# Reading a nanobody interface on a bacterial NIPSNAP domain, one trial at a time

The starting design was a 118-residue nanobody (VHH), modelled with its CDR3 along a strand of a bacterial NIPSNAP domain-containing protein, and its CDR2 and framework against neighbouring helices and loops.

Target sequence: MAKEYQLRMYDVAEGKMDDFLAIFPAVVEARRSVGFDVVGVWTIPEENKFVWIVSTEAPGGIDALADAYHASPLRAAIHPEPASFLDKIETVSMQAVAF

Starting nanobody: QVQLVESGGGLVQPGGSLRLSCVASGFTLSSYEMNWFRQAPGKEREFVAGVGSTSGYTYYADSVKGRFTVSRDDAKNTVYLQMNSLKPEDTGVYYCKRLGSGSLPYLWGQGTQVTVSS

Predicted starting complex, target first:
Amino acid sequence: MAKEYQLRMYDVAEGKMDDFLAIFPAVVEARRSVGFDVVGVWTIPEENKFVWIVSTEAPGGIDALADAYHASPLRAAIHPEPASFLDKIETVSMQAVAF
Amino acid sequence: QVQLVESGGGLVQPGGSLRLSCVASGFTLSSYEMNWFRQAPGKEREFVAGVGSTSGYTYYADSVKGRFTVSRDDAKNTVYLQMNSLKPEDTGVYYCKRLGSGSLPYLWGQGTQVTVSS
Repeated sequence: MAKEYQLRMYDVAEGKMDDFLAIFPAVVEARRSVGFDVVGVWTIPEENKFVWIVSTEAPGGIDALADAYHASPLRAAIHPEPASFLDKIETVSMQAVAF
Repeated sequence: QVQLVESGGGLVQPGGSLRLSCVASGFTLSSYEMNWFRQAPGKEREFVAGVGSTSGYTYYADSVKGRFTVSRDDAKNTVYLQMNSLKPEDTGVYYCKRLGSGSLPYLWGQGTQVTVSS
């Protein structure tokens, strides 16, 4: 199966970056538990943004794994809710470029 | 023109139920992650529940899990919050929030008052 990639871009609510970063390792654990690879994670401090890339070779791709993630016990155990710290969520499918 | 209007609040006794509605106008709800927040007197707004844009996944603050249910009906451009087993600490103004996407910023509704008193 071809590897699928997704760029995830968040605007973090004013004053909430430290709170978000504190719970993000649990998000990574939950994502990995259902088969996501986490390619990289960054902040853009000047814009109060958080950016990360996930990938998978699993059948059904990113969408199937996202469904599994949202249904998983590890996701359910995350407190506080990660989305509560965010003002914007944007995801974009990406294609790898060979070089 | 682009707005969110909450309704369904009111006065209810502990243990009672209410169903809140949040109607979107000026945009199509289906593309957006939607949240409910509440604000008690003297406190900051706090997260209550959310529903995702694509799969419709839901998530909740620990204080409301098992009692509240968030849902969306994209055909009616509406998000709902079913609140059961209400407690006095659930008292506050409930707001729906549309998270931003692309070039569009986040959007708050006007709020609806929920009062739970014995």

All structures and binding outcomes here came from computation, with nothing measured. Numbering is sequential along each chain, not an antibody scheme.

In CDR3, Lys97, Leu99, Gly100, Gly102 and Tyr106 met the target's Leu86 to Ile89. In CDR2, Tyr57 lay against target His70, and Tyr59 against Glu81 and Ala83. The framework's Phe47 rested on target Glu81 and Ser84, while Asp62 and Lys65 hydrogen-bonded to target His79 and the Ala76 backbone, respectively.

Each trial made replacements in the current lead, initially the starting design, and was compared with it.

## The CDR3 backbone and the CDR2 aromatic contact

Trial 1 combined p.Gly100Arg and p.Leu104Asn. Gly100 had formed a backbone-to-backbone hydrogen bond with target Asp87, while Leu104 only grazed target Lys88. When the pair was introduced, predicted binding was greatly weakened. No reliable pose emerged. Arginine may have crowded the backbone pairing, but the two effects could not be separated.

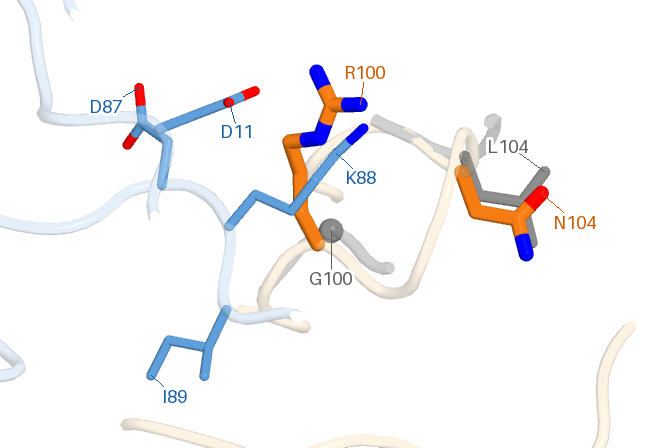
Close-up of p.Gly100Arg and p.Leu104Asn laid onto the earlier pose near Asp87, Lys88 and Ile89, with old side chains gray, new ones orange and target residues blue. Each close-up shows one of several predicted models, with close polar atoms joined by dashes; only those that persist from model to model count as bonds in the text.

Trial 2, p.Tyr57Asp, replaced the ring resting on target His70. Under this variant, the modelled interaction was disfavoured. Asp57 still touched His70, and Tyr59 hydrogen-bonded to it while leaving Ala83. Framework contacts also appeared, from Phe37 to target Ser84 and Glu44 to target Lys16. These apparently could not make up for losing a broad aromatic surface.

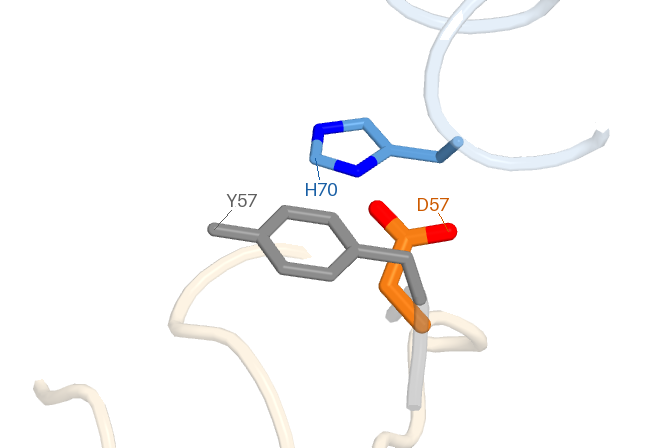
Position 57 with p.Tyr57Asp, beside target His70.

Trial 3 made p.Gly100Tyr alone, at the glycine paired with target Asp87. Computationally, this binder compared very unfavourably with the current lead. It had no dependable placement. Glycine lacks a side chain and adopts unusual backbone angles, and either property may have allowed the close approach to the strand.

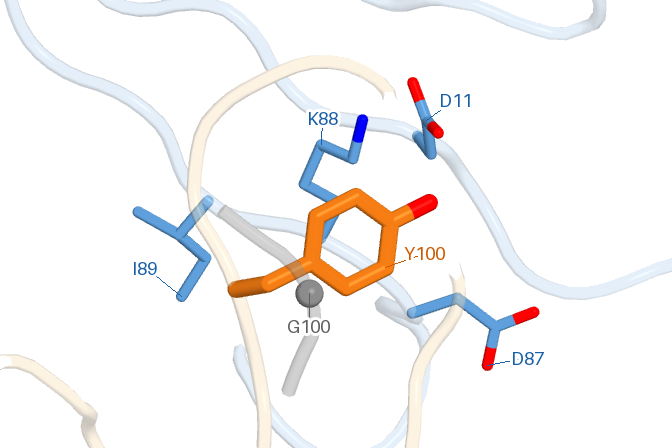
The p.Gly100Tyr variant on the earlier pose, with target Asp11, Asp87, Lys88 and Ile89.

Trial 4, p.Tyr106Gly, removed a CDR3 ring lying against target Asp87. With it introduced, predicted binding weakened. Gly106 scarcely reached Asp87, suggesting that the ring had supplied useful cover or supported the loop.

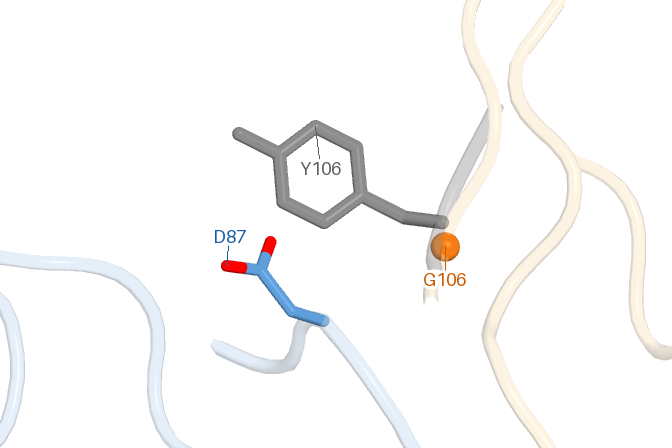
Position 106 with p.Tyr106Gly, beside target Asp87.

Trial 5 paired p.Gly100Asn with p.Ser101Trp. The glycine had bonded to target Asp87, and the serine had brushed Lys88. The modelled interaction was strongly disfavoured. No convincing complex formed, consistent with a need for glycine at 100, although the bulky tryptophan could also have interfered.

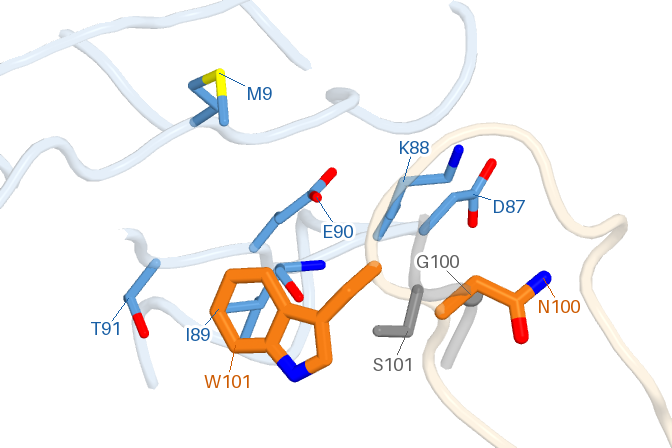
The p.Gly100Asn and p.Ser101Trp variant on the earlier pose, with target Met9 and Asp87 through Thr91.

## Position 99 and the helix-facing side of CDR2

Trial 6, p.Leu99Met, changed the CDR3 side chain nestled against target Asp87 and Ile89. Computationally, it bound less favourably than the current lead. Met99 kept both contacts and added Leu86, so the contacts did not explain the decline. Ordering a more flexible side chain may have carried a cost.

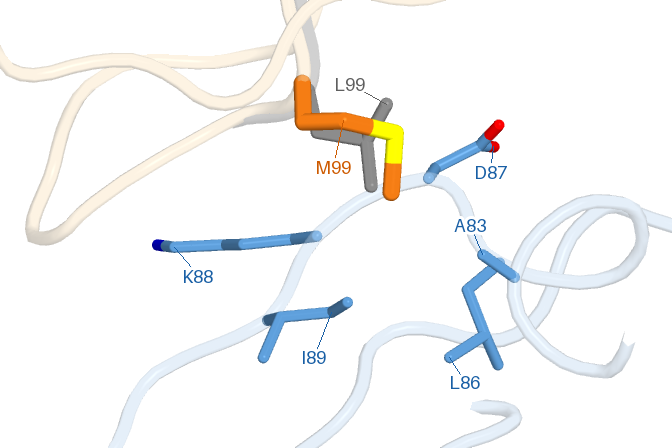
Position 99 with p.Leu99Met, among target Ala83 and Leu86 through Ile89.

Trial 7 combined p.Ser55Lys and p.Leu99Ile. In CDR2, Ser55 had barely reached target Asp67, while Leu99 sat against target Asp87 and Ile89. When both were introduced, predicted binding improved, and this became the current lead. Lys55 formed a salt bridge with Asp67, and Ile99 lay against Lys88 and Ile89. The Phe37 and Glu44 contacts from trial 2 reappeared, Tyr59 left target Ala83, and binder Glu33 came near the like-charged target Glu81. A lysine facing an acidic helix made chemical sense, but this trial alone could not assign credit.

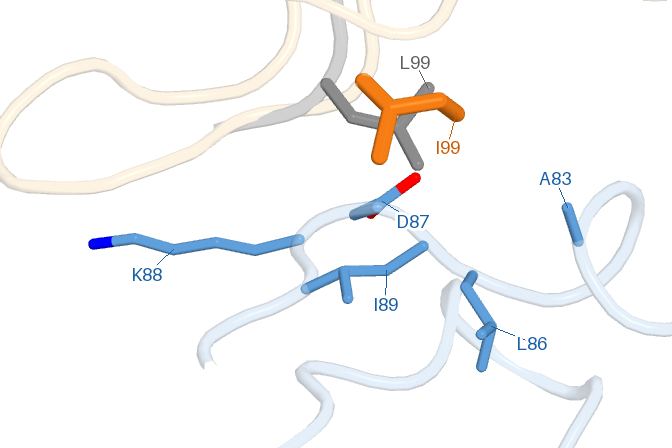
Position 99 with p.Leu99Ile, near target Asp87, Lys88 and Ile89.

Trial 8 joined p.Tyr57Lys to p.Ser103Ile. Tyr57 had covered target His70, and Ser103 in CDR3 had skimmed target Lys88. Under this variant, the predicted interaction was heavily disfavoured. The pose became uncertain. Losing the ring seemed a plausible cause, though the isoleucine was not tested separately.

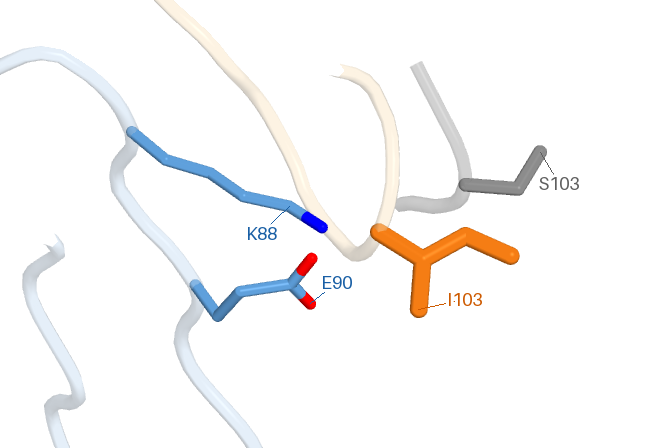
The p.Ser103Ile replacement on the earlier pose, beside target Lys88 and Glu90.

Trial 9, p.Ile99Met, revisited the residue now touching target Lys88 and Ile89. Computationally, it bound comparably to the current lead, which was retained. Met99 added target Leu86 and Asp87, Tyr59 settled against target His70, and binder Glu33 was no longer close to target Glu81. However, Gly100 lost a backbone bond it had acquired with target Ile89, so gains and losses perhaps cancelled.

This variant differed from trial 6 only by Lys55. Since it matched an improved design while trial 6 fell below the start, the comparison pointed to Lys55 as helpful.

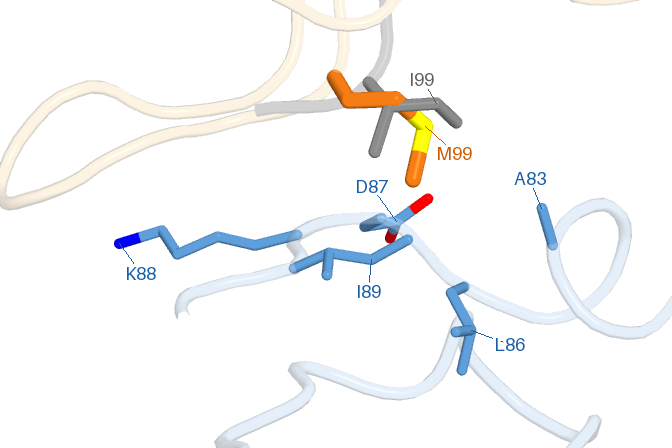
Position 99 with p.Ile99Met, among target Ala83 and Leu86 through Ile89.

## The strand edge and the His70 patch

Trial 10 brought together p.Gly100Val and p.Tyr106Phe. Gly100 had paired with the backbone of target Asp87 and Ile89, and Tyr106 had leaned on Asp87. With both introduced, predicted binding fell sharply. No trustworthy pose remained. As in earlier trials, a side chain at 100 was the likelier problem, though losing the tyrosine hydroxyl could have contributed.

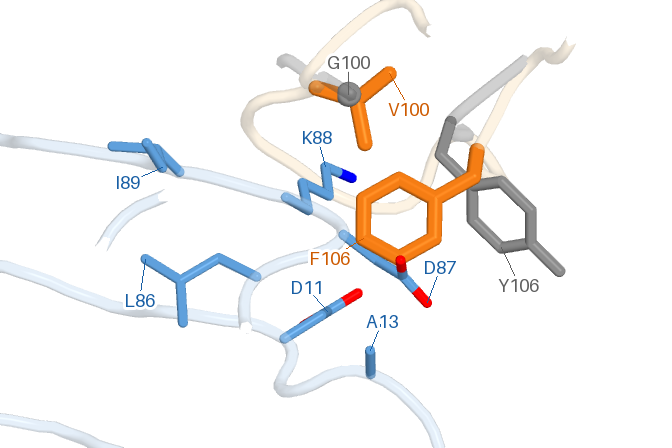
The p.Gly100Val and p.Tyr106Phe variant on the earlier pose, near target Asp11 and Leu86 through Ile89.

Trial 11 combined p.Tyr57Phe and p.Gly102Asp. Tyr57 had rested on target His70, and the Gly102 backbone had hydrogen-bonded to target Lys88 and Glu90. The modelled interaction was disfavoured. Phe57 kept His70 and added Ala71. Asp102 kept the Lys88 bond but lost the one to Glu90, placing its negative charge near that glutamate. Repulsion was a reasonable explanation, but so was the missing hydroxyl at 57.

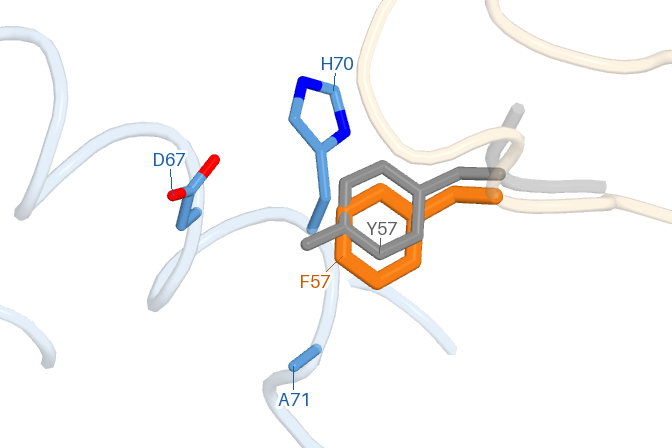
Position 57 with p.Tyr57Phe, beside target Asp67, His70 and Ala71.

Trial 12 made p.Tyr57Lys by itself, again at the ring on target His70. Computationally, it bound far less favourably than the current lead. It found no credible pose, so this replacement was sufficient to account for trial 8. Neither charged residue tried here seemed able to stand in for a flat ring against histidine.

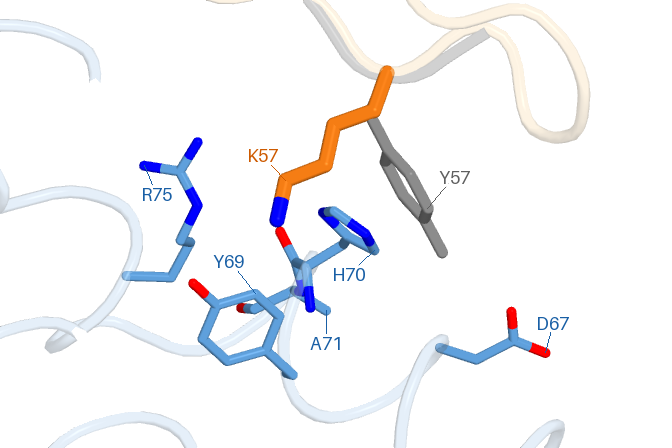
The p.Tyr57Lys variant on the earlier pose, near target Asp67, Tyr69, His70 and Arg75.

Trial 13 paired p.Tyr59Asn with p.Ile99Tyr. Tyr59 had hydrogen-bonded to target His70 and lain against Arg75 and Glu81, while Ile99 touched target Lys88 and Ile89. When these were introduced, predicted binding was greatly reduced. The binder could not be placed with confidence. Asparagine may have been too short to span its site, tyrosine too large for its own, or both.

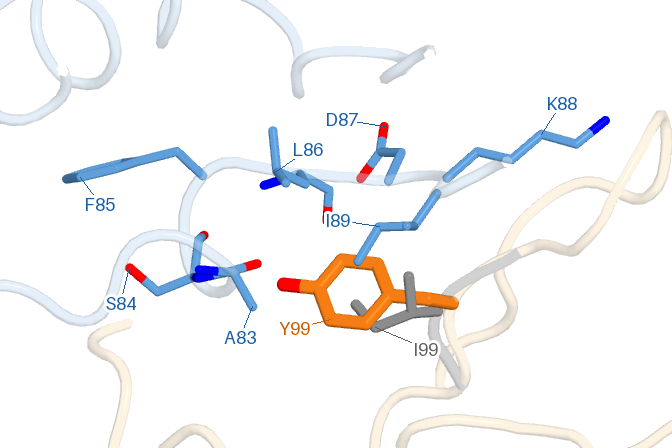
The p.Ile99Tyr replacement on the earlier pose, beside target Ala83 through Ile89.

Trial 14 combined p.Lys97Arg and p.Gly102Asp. Lys97 had made a salt bridge with target Asp87 and a hydrogen bond to the Leu86 backbone, and Gly102 had bonded to target Lys88 and Glu90. The predicted interaction was strongly disfavoured. No reliable pose was found. Asp102 had allowed one in trial 11, which cast suspicion on arginine's larger charged group without isolating it.

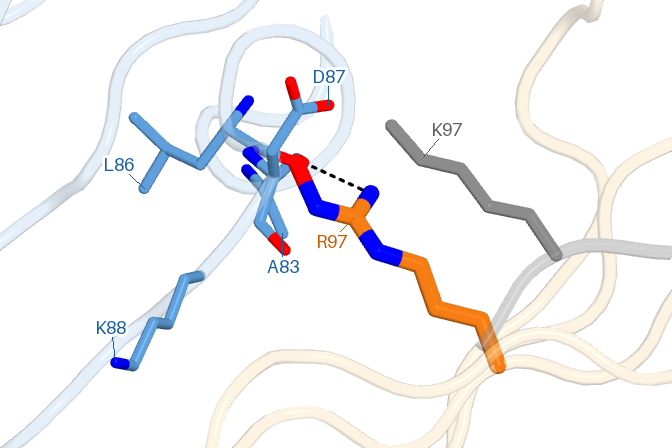
Position 97 with p.Lys97Arg, near target Ala83, Leu86, Asp87 and Lys88.

## The CDR1 and CDR2 periphery

Trial 15, p.Gly52Glu, changed a CDR2 residue with no persistent target contact. Computationally, it bound more favourably than the current lead and took its place. Glu52 made no lasting contact either. Tyr59 now packed against target His70, and binder Glu33 was no longer close to target Glu81. Both shifts had also occurred in trial 9 without a net gain, so they explained little on their own. An indirect effect on loop shape was possible.

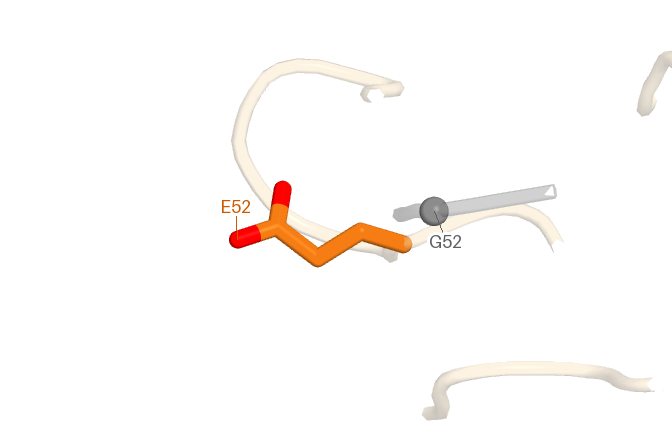
Position 52 with p.Gly52Glu, with no target residue close enough to be drawn.

Trial 16, p.Glu33Asp, shortened a CDR1 side chain that lightly touched target Ala83 and Ile89. When it was introduced, predicted binding improved, and it was carried forward. Asp33 only grazed Ile89, so the contacts offered no clear reason. A shorter acid may have kept its charge farther from target Glu81.

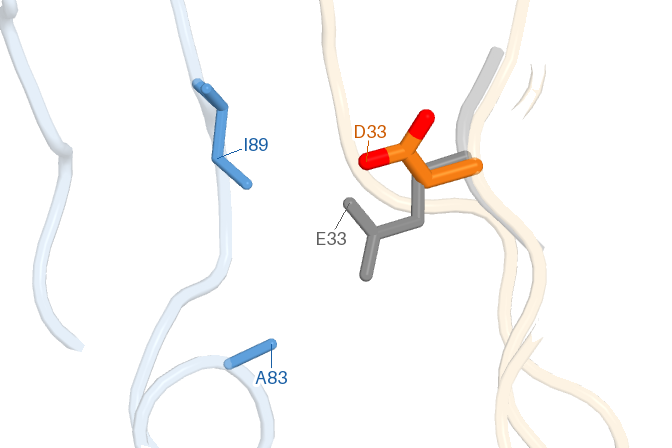
Position 33 with p.Glu33Asp, beside target Ala83 and Ile89.

## The whole interface

The best design came from trial 16 and carried p.Glu33Asp, p.Gly52Glu, p.Ser55Lys and p.Leu99Ile. It was predicted to bind far better than the start, with a confidently modelled interface. Its Lys55 bridged both target Asp63 and Asp67, and its Tyr57 also hydrogen-bonded to Asp67.

Final nanobody: QVQLVESGGGLVQPGGSLRLSCVASGFTLSSYDMNWFRQAPGKEREFVAGVESTKGYTYYADSVKGRFTVSRDDAKNTVYLQMNSLKPEDTGVYYCKRIGSGSLPYLWGQGTQVTVSS

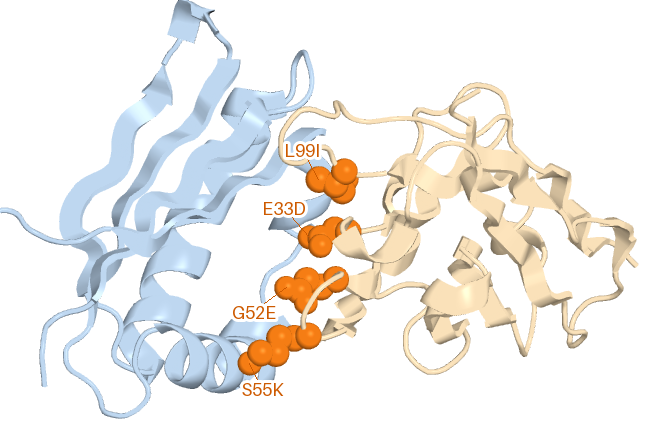
The whole final complex, with the target pale blue, the binder pale orange and side chains that differ from the start as orange spheres.

Along the target's Leu86 to Glu90 stretch, the predictions favoured backbone hydrogen bonding from binder Gly100 and Gly102, Lys97 and a ring at 106 against target Asp87, and a medium-sized, non-aromatic hydrophobic residue at 99. On the helical side, they favoured Lys55 facing target Asp63 and Asp67, with Tyr57 and Tyr59 around target His70. Binder Asp33 and Glu52 helped, apparently indirectly. Framework Phe37, Phe47, Glu44 and Asp62 completed the interface at target Ser84, Glu81, Lys16 and His79, but were never varied.

The clearest things to avoid were a side chain at 100, a charged residue at 57 and removal of the ring at 106. Asp102, Arg97, Asn59 and Tyr99 also appeared only in designs predicted to bind worse, though each was tested alongside another replacement.